The target was a YdhG-like domain-containing protein from the Patescibacteria group, possibly a single domain of a longer chain.

Target sequence: MNNDLKAKLGDKWLVFNKLHQFILSLSPEMECRLCTVYVRYMLGNNIIAVVYFRGKFVSSCQLDVGFAFKGKPKNHSFINAKYMNYPNINYSIKLKNSNDITKKLTDIIKSMIILNPSKKSYAK

The site spanned several target strands and their neighbouring loops. It combined basic side chains, polar groups, exposed backbone and patches of aromatic and aliphatic surface. The starting binder, an 89-residue minibinder, faced it with five strands and their loops.

Starting binder: MTKEELVNKVAEKYGLGLNVIDNDDYEIFEIMNDEYDDIAMVYYDKEKKAWTVFDIEKQDSYSAKSLKGLLKIVEKVLKEEKEEEEENQ

Here is the predicted structure of the unmutated complex.
């Protein structure tokens, strides 16, 4: 994964890898998949984050990152992610370089991510 | 036939596979190629009260209120992606 992903990310690798390692650190069960325009992070059958490195929303930033948050974060850099049209992703942030990934930012993300998401529904 | 089975038949027509992301809050039919790259997602949008097809690479979505409309949109999206793939070879 690292070699293929590093080649695809190019000069975005530094900011991506910092974010990637942080998202993986949220749970030992966190899984990810590389797609054409993003990397998707999941806990079981629950979508947790999408990290866009390519596409129409990455024109003024290195990464456009959406999260499944439990509510609105108290941080003005996050915006509503409705424009992404990605299921379960509700808040997003644009990252211009790895210096945008501060402890303050990662603490906010930790507080807002749902690490025990809903399980498959059973008949009622 | 279930909605999953019908969407899967359309995906198979274009050489694609289907994965289901299913939990208490949502069900998504994820259409992917043999390299497990996501091509499209199909799900019910509760706000729109409509079935939605999200074209992942174009980052566009289309909605339909009927199953027939949904399957037409799925086929349109997958056909366009297949034609683009062939042009880029």
């Amino acid at each position: 994964m690292n070699n293929d992903l590093k080649a695809k990310l190019g000069d975005k690798w530094l900011v991506f890898n910092k974010l990637h390692q942080f998202i993986l650190s949220l749970s030992p069960e966190m899984e990810c998949r590389l797609c054409t325009v993003y990397v998707r992070y999941m806990l079981g059958n629950n979508i947790i984050a999408v990290v866009y490195f390519r596409g129409k929303f990455v024109s003024s930033c290195q990464l456009d990152v959406g999260f499944a948050f439990k509510g609105k974060p108290k941080n003005h850099s996050f915006i509503n992610a409705k424009y992404m049209n990605y299921p379960n992703i509700n808040y997003s942030i644009k990252l211009k370089n790895s210096n945008d990934i501060t402890k303050k930012l990662t603490d906010i993300i930790k507080s807002m991510i749902i690490l025990n998401p809903s399980k498959k529904s059973y008949a009622k | 036939m279930t909605k999953e089975e019908l969407v899967n038949k359309v995906a198979e027509k274009y050489g694609l596979g289907l994965n289901v992301i299913d939990n208490d809050d949502y069900e998504i039919f994820e259409i992917m190629n043999d390299e497990y790259d996501d091509i499209a997602m199909v799900y019910y949008d509760k706000e729109k009260k409509a079935w939605t097809v999200f074209d992942i690479e174009k980052q566009d979505s289309y909605s339909a209120k009927s199953l027939k409309g949904l399957l037409k949109i799925v086929e349109k999206v997958l056909k366009e992606e297949k034609e683009e793939e062939e042009e880029n070879q």

Nothing here was measured: the structures were computed, and every statement about binding was inferred from them.

At the outset, the binder's first strand hydrogen-bonded to target N45 and N46, while binder E30 and D38 formed salt bridges with target R33 and R40. Binder I28, M41, Y43 and F54 covered the target's N85–P87 loop, and binder Q59 lay against target Y52, K56 and F57. Each candidate was built on and compared with the current lead, initially this design. Mutations always refer to the binder.

## Candidate 1

E27K/F54M was predicted to boost binding and became the current lead. On the binder's fourth strand, methionine took over phenylalanine's packing against target N85 and Y86, and its flexibility may have allowed an easier fit. Binder Q59 also gained a hydrogen bond to target Y52. Position 27 made no stable contact with either side chain, but the two mutations were not tested separately.

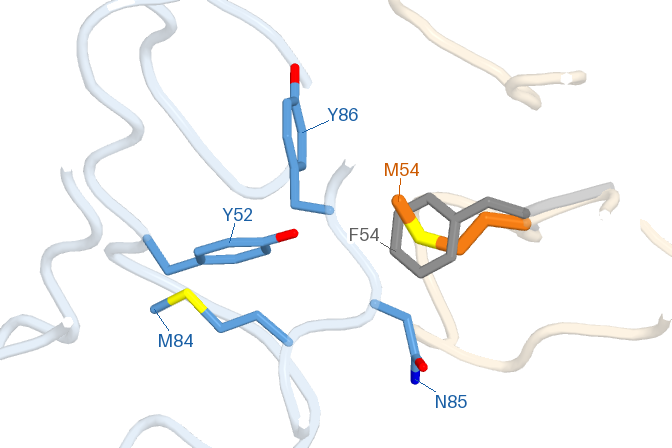
F54M beside target Y52, M84, N85 and Y86, with the old side chain in gray, the new one in orange and target residues in blue. The close-ups each come from a single predicted structure, whose polar contacts are dashed; only those that persist from model to model count as bonds in the text.

## Candidate 2

Y36G/D38E was predicted to be tolerated, and the current lead stayed. In this binder loop, glycine replaced a marginal tyrosine contact with a backbone hydrogen bond to target R33. Glutamate kept the aspartate's links to target C35, Y38 and R40 but lost its salt bridge to R33, so the changes may have offset each other.

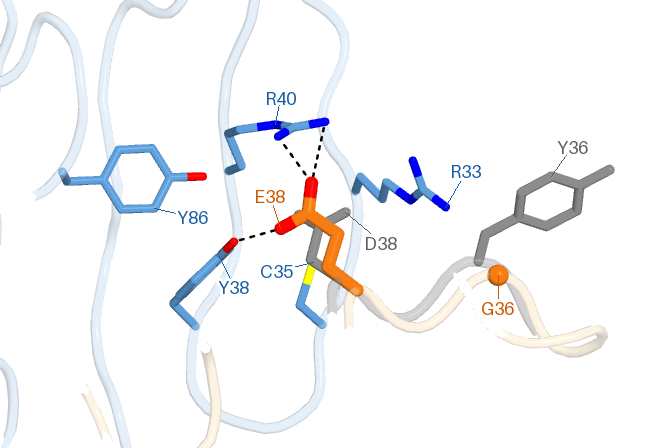
Y36G and D38E near target R33, C35, Y38 and R40.

## Candidate 3

Y26W/E30R/D37G/Q59R produced a large predicted loss. On the binder's second strand, R30 gave up the salt bridges to target R33 and R40 and placed a positive charge near R40, a likely source of repulsion. Binder W26 lost the hydrogen bond to the target I47 backbone, G37 lost those to target T36, and R59 lost those to target Y52 and K56. Any of these could have contributed.

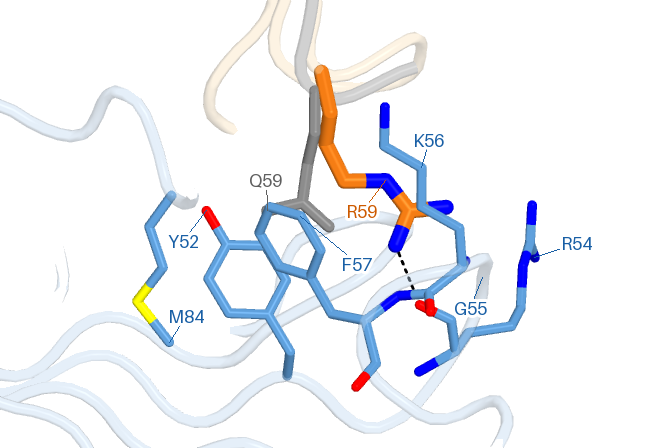
Q59R beside target Y52, R54, K56 and F57.

## Candidate 4

N23H was predicted to weaken binding. On the binder's first strand, asparagine had hydrogen-bonded to target N46 and the backbone of N45. Histidine only rested against those residues, suggesting that its rigid ring could not place its polar atoms as the amide had.

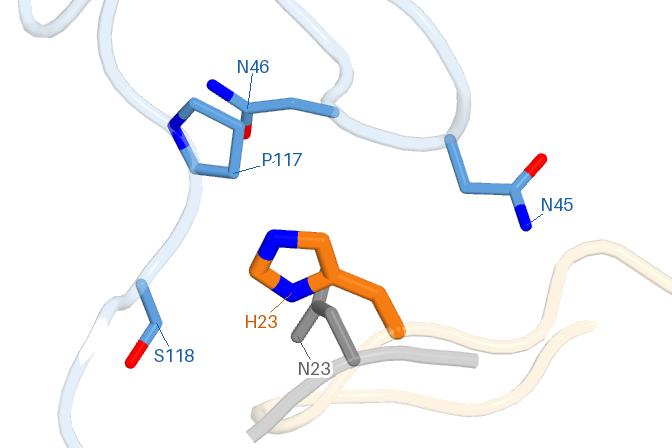
N23H next to target N45 and N46.

## Candidate 5

For N19E/I21L/I28L/Y36F, the result was a predicted loss. Binder L21 still packed against target M42, now with N45 too, and L28 still covered target P87. Binder E19 and F36 only grazed target R33. These modest changes offered no clear explanation, although hydrogen bonds from binder Y26 to target N88 and from binder Q59 to target Y52 disappeared.

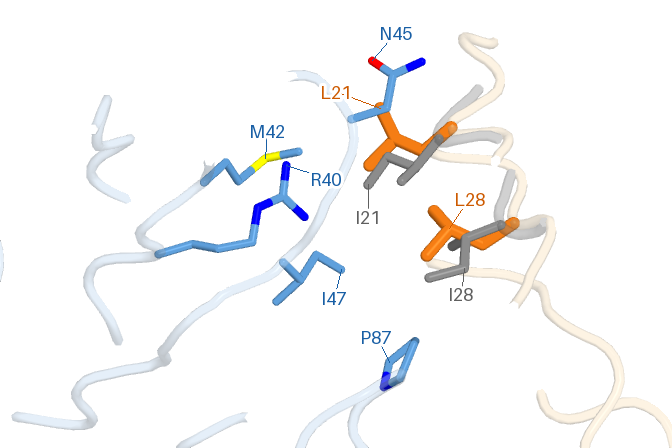
I21L and I28L with target M42, N45, I47 and P87.

## Candidate 6

M54Y/Q59E was predicted to be severely damaging. Binder Y54 hydrogen-bonded to target Y52 and still met N85, but lacked methionine's packing on Y86. On the fifth strand, binder E59 stayed against the target loop around K56 while losing its own hydrogen bond to Y52. Poorer coverage of target Y86, or the cost of partly burying a carboxylate, may have been responsible.

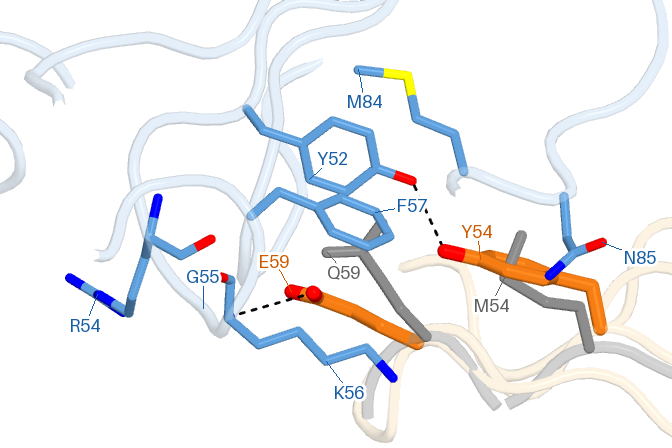
M54Y and Q59E among target Y52, K56, F57 and N85.

## Candidate 7

I21Q/M41V was predicted to diminish binding sharply. Polar Q21 on the binder barely reached target M42, where isoleucine had packed. On the third strand, the short V41 lost methionine's contacts with target Y86 and P87. Both mutations removed nonpolar packing, a plausible cause, and binder Y26 also lost its hydrogen bonds to the target.

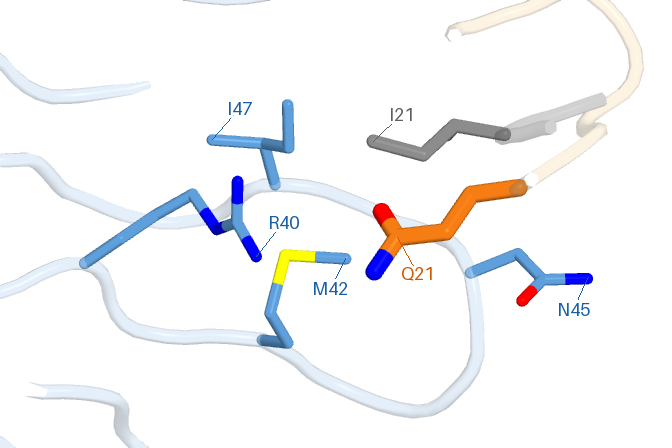
I21Q near target R40, M42, N45 and I47.

## Candidate 8

I21V/Y26S/Y43S/E47V left predicted binding about the same and was not kept. Binder V21 preserved the packing on target M42. The two serines retained only faint contact around target P87, and binder V47 lost the salt bridge to target K82. Both tyrosines and that salt bridge thus appeared dispensable in this combination.

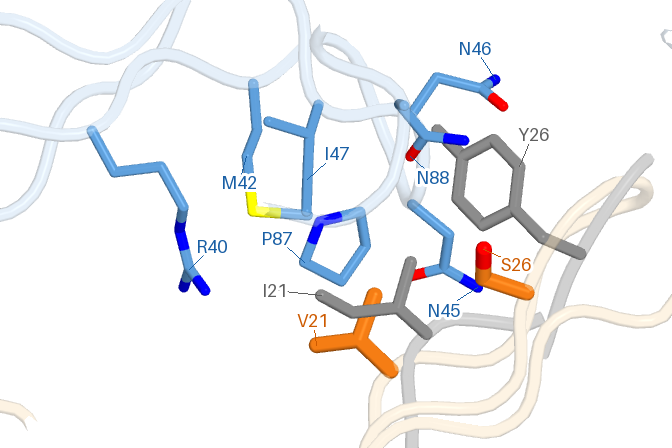
I21V and Y26S with target M42, N45, P87 and N88.

## Candidate 9

E30W was predicted to be neutral, leaving the current lead in place. Tryptophan exchanged the salt bridges to target R33 and R40 for packing against R40 and Y86. An aromatic ring can lie along an arginine side chain, and this contact apparently made up for the lost charge pairing.

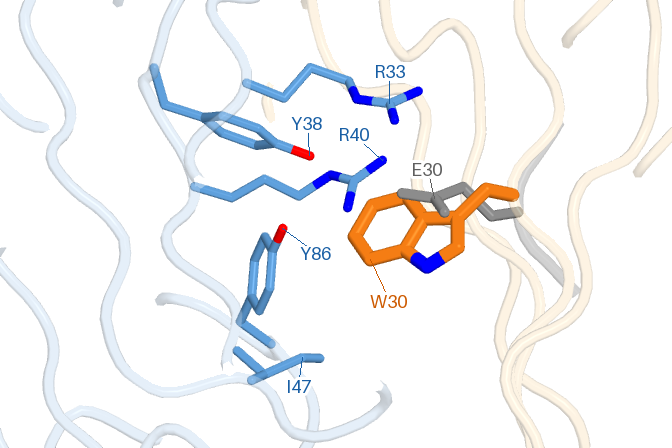
E30W beside target R33, R40 and Y86.

## Candidate 10

Y36F alone made no appreciable difference to predicted binding and was set aside. Either ring merely brushed target R33 and C35, so the hydroxyl on this binder loop residue seemed to contribute little.

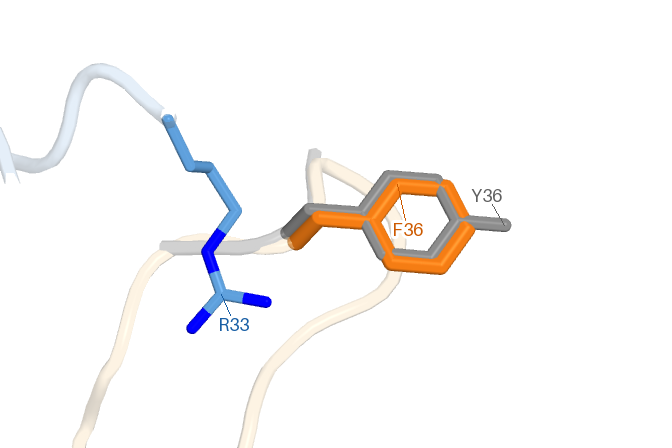
Y36F next to target R33.

## Candidate 11

A predicted loss followed E30Q/M54I. Binder Q30 still hydrogen-bonded to target R33 and R40, but offered neither a complementary charge nor a ring. Binder I54 touched target N85 without reaching Y86, as tyrosine had in candidate 6. Either change could have accounted for the decline.

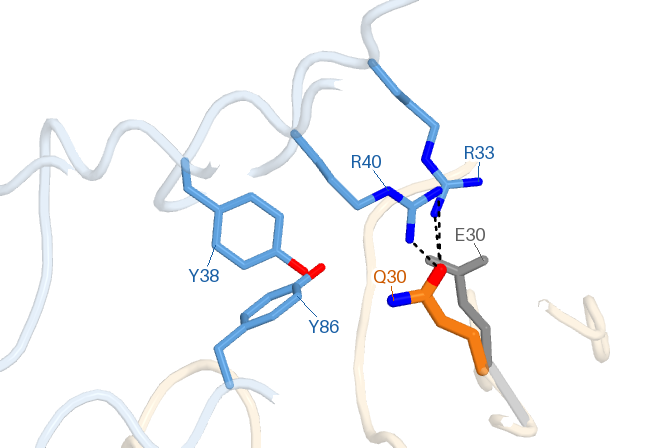
E30Q with target R33, Y38, R40 and Y86.

## Candidate 12

I21L/N23S was predicted to be tolerated but did not displace the current lead. Binder L21 packed against target M42 and I47. Binder S23 lost the hydrogen bond to the target N45 backbone yet kept the one to N46, so a small polar side chain seemed adequate here.

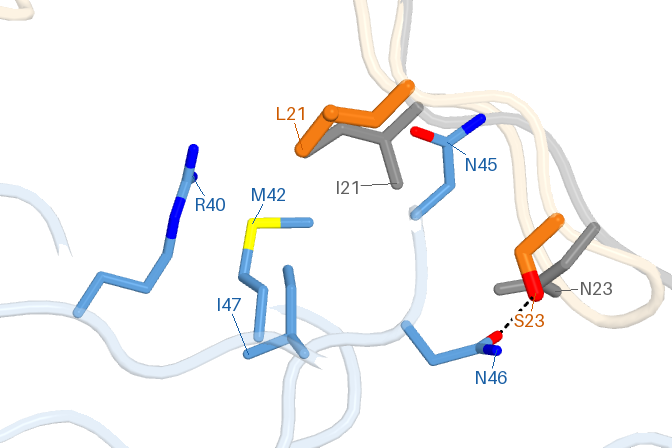
I21L and N23S near target M42, N45, N46 and I47.

## Candidate 13

N23Q/E30D/D37W/Y43V brought neither a predicted gain nor a loss and was not carried forward. Binder Q23 hydrogen-bonded to target N88 and the N45 backbone, D30 kept the salt bridge to target R40, and V43 still covered target P87. Binder W37 traded hydrogen bonds with target T36 for packing along L34, C35 and T36. Each position retained some contact, which may explain the even result.

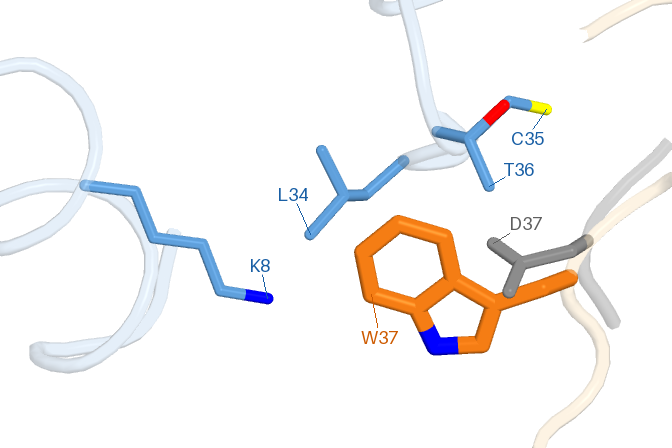
D37W against target L34, C35 and T36.

## Candidate 14

D24E/E47K/K48E/S61T was predicted to be advantageous and became the current lead. On the binder's fifth strand, T61 added a hydrogen bond to target N85, which serine had only packed against. Binder E24 left target K119 and skimmed P117, K47 lost the salt bridge to target K82, and position 48 remained out of contact. Binder N23 also switched its hydrogen bond from target N46 to N88. The threonine was a plausible contributor, but no candidate isolated it.

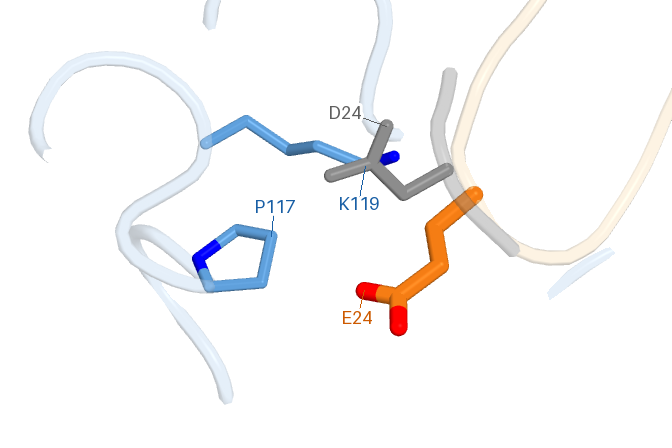
D24E near target P117 and K119.

## Candidate 15

N23E/E24P/E30M/Y43R was predicted to weaken binding greatly, and the binder shifted on the target. Binder E23 lost the hydrogen bonds to target N45 and N88, and P24 made no stable contact. Binder M30 left the target arginines for Y86 and P87, while R43 kept a hydrogen bond to target N85 but no longer covered P87. The first strand also lost its backbone bond to target N45, suggesting that this edge had come loose.

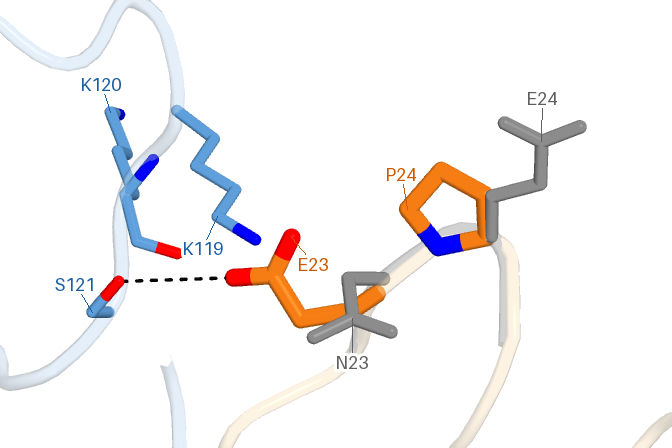
N23E and E24P near target K119, K120 and S121, with the old binder superimposed on the new pose.

## Candidate 16

With N23L/D25F, binding was predicted to diminish. Binder L23 packed against target I47, but its hydrocarbon side chain could not replace the hydrogen bonds to target N45 and N88. Binder F25 found no stable partner, where aspartate had only grazed target N88. The result again pointed to a need for hydrogen bonding at binder position 23.

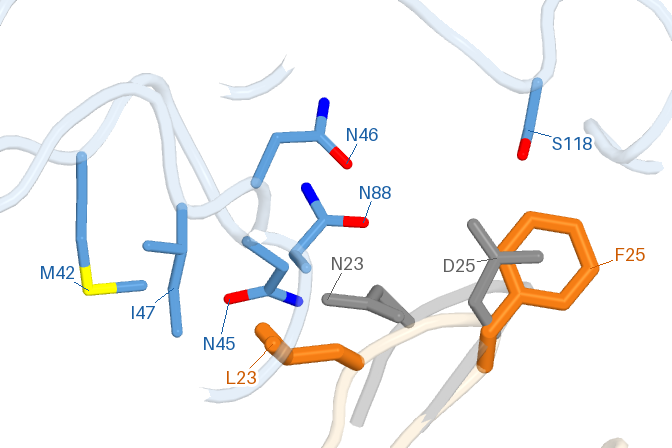
N23L and D25F with target N45, I47 and N88.

## Candidate 17

E30F was predicted to strengthen binding and became the current lead. Phenylalanine gave up the salt bridges to target R33 and R40 and packed against R40, I47 and Y86, while binder D38 kept its salt bridge to R40. The smaller ring may have fitted this patch better than tryptophan, which had not contacted target I47, although tryptophan was tested on an earlier lead.

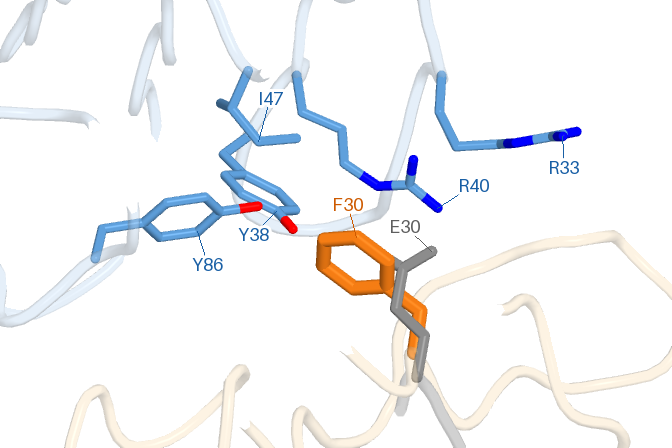
E30F among target R33, R40, I47 and Y86.

## The resulting design

Candidate 17 was the best overall, carrying D24E/E27K/E30F/E47K/K48E/F54M/S61T. It showed a large predicted gain over the starting binder, and its interface was modelled with confidence.

Final binder: MTKEELVNKVAEKYGLGLNVIDNEDYKIFFIMNDEYDDIAMVYYDKKEKAWTVMDIEKQDTYSAKSLKGLLKIVEKVLKEEKEEEEENQ

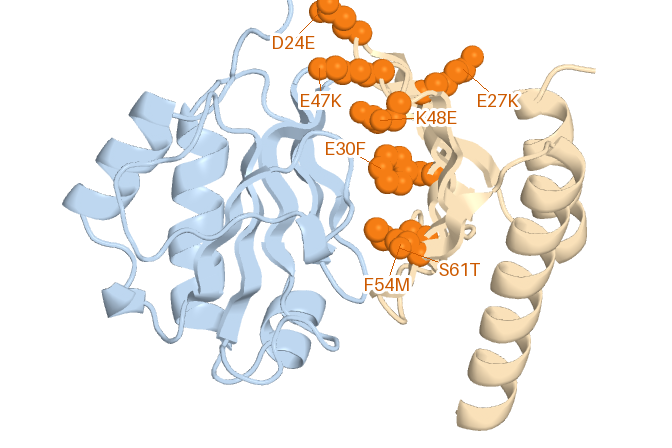
The final complex, with the target in pale blue, the binder in pale orange and side chains differing from the start as orange spheres.

## What the target favored

The predictions favored nonpolar coverage of target Y86 and P87, supplied by binder I28, F30, M41 and M54. Position 30 had the clearest evidence, since phenylalanine improved predicted binding on its own. Tryptophan and aspartate were tolerated there, whereas arginine, glutamine and methionine appeared only in weaker combinations. Methionine was preferred at binder positions 41 and 54, where every replacement that lost contact with target Y86 accompanied a predicted loss, though always alongside another mutation.

Around this core, the models favored well-placed polar groups. Binder position 23 suited asparagine, glutamine or serine, which hydrogen-bonded to target N45, N46 or N88. Histidine, glutamate and leucine made no such bonds and were best avoided. The best design also kept an acid at binder position 38 facing target R40, glutamine at 59 against the target K56 loop, and threonine at 61 bonded to target N85. Position 21 appeared to suit an aliphatic side chain, while 26, 36, 37 and 43 accepted substantial changes in some combinations.

The largest predicted losses all involved several mutations. They cautioned against placing a positive charge beside target R40, charging binder position 59, stripping nonpolar packing from binder positions 21 and 41, and disrupting the hydrogen bonds along target N45.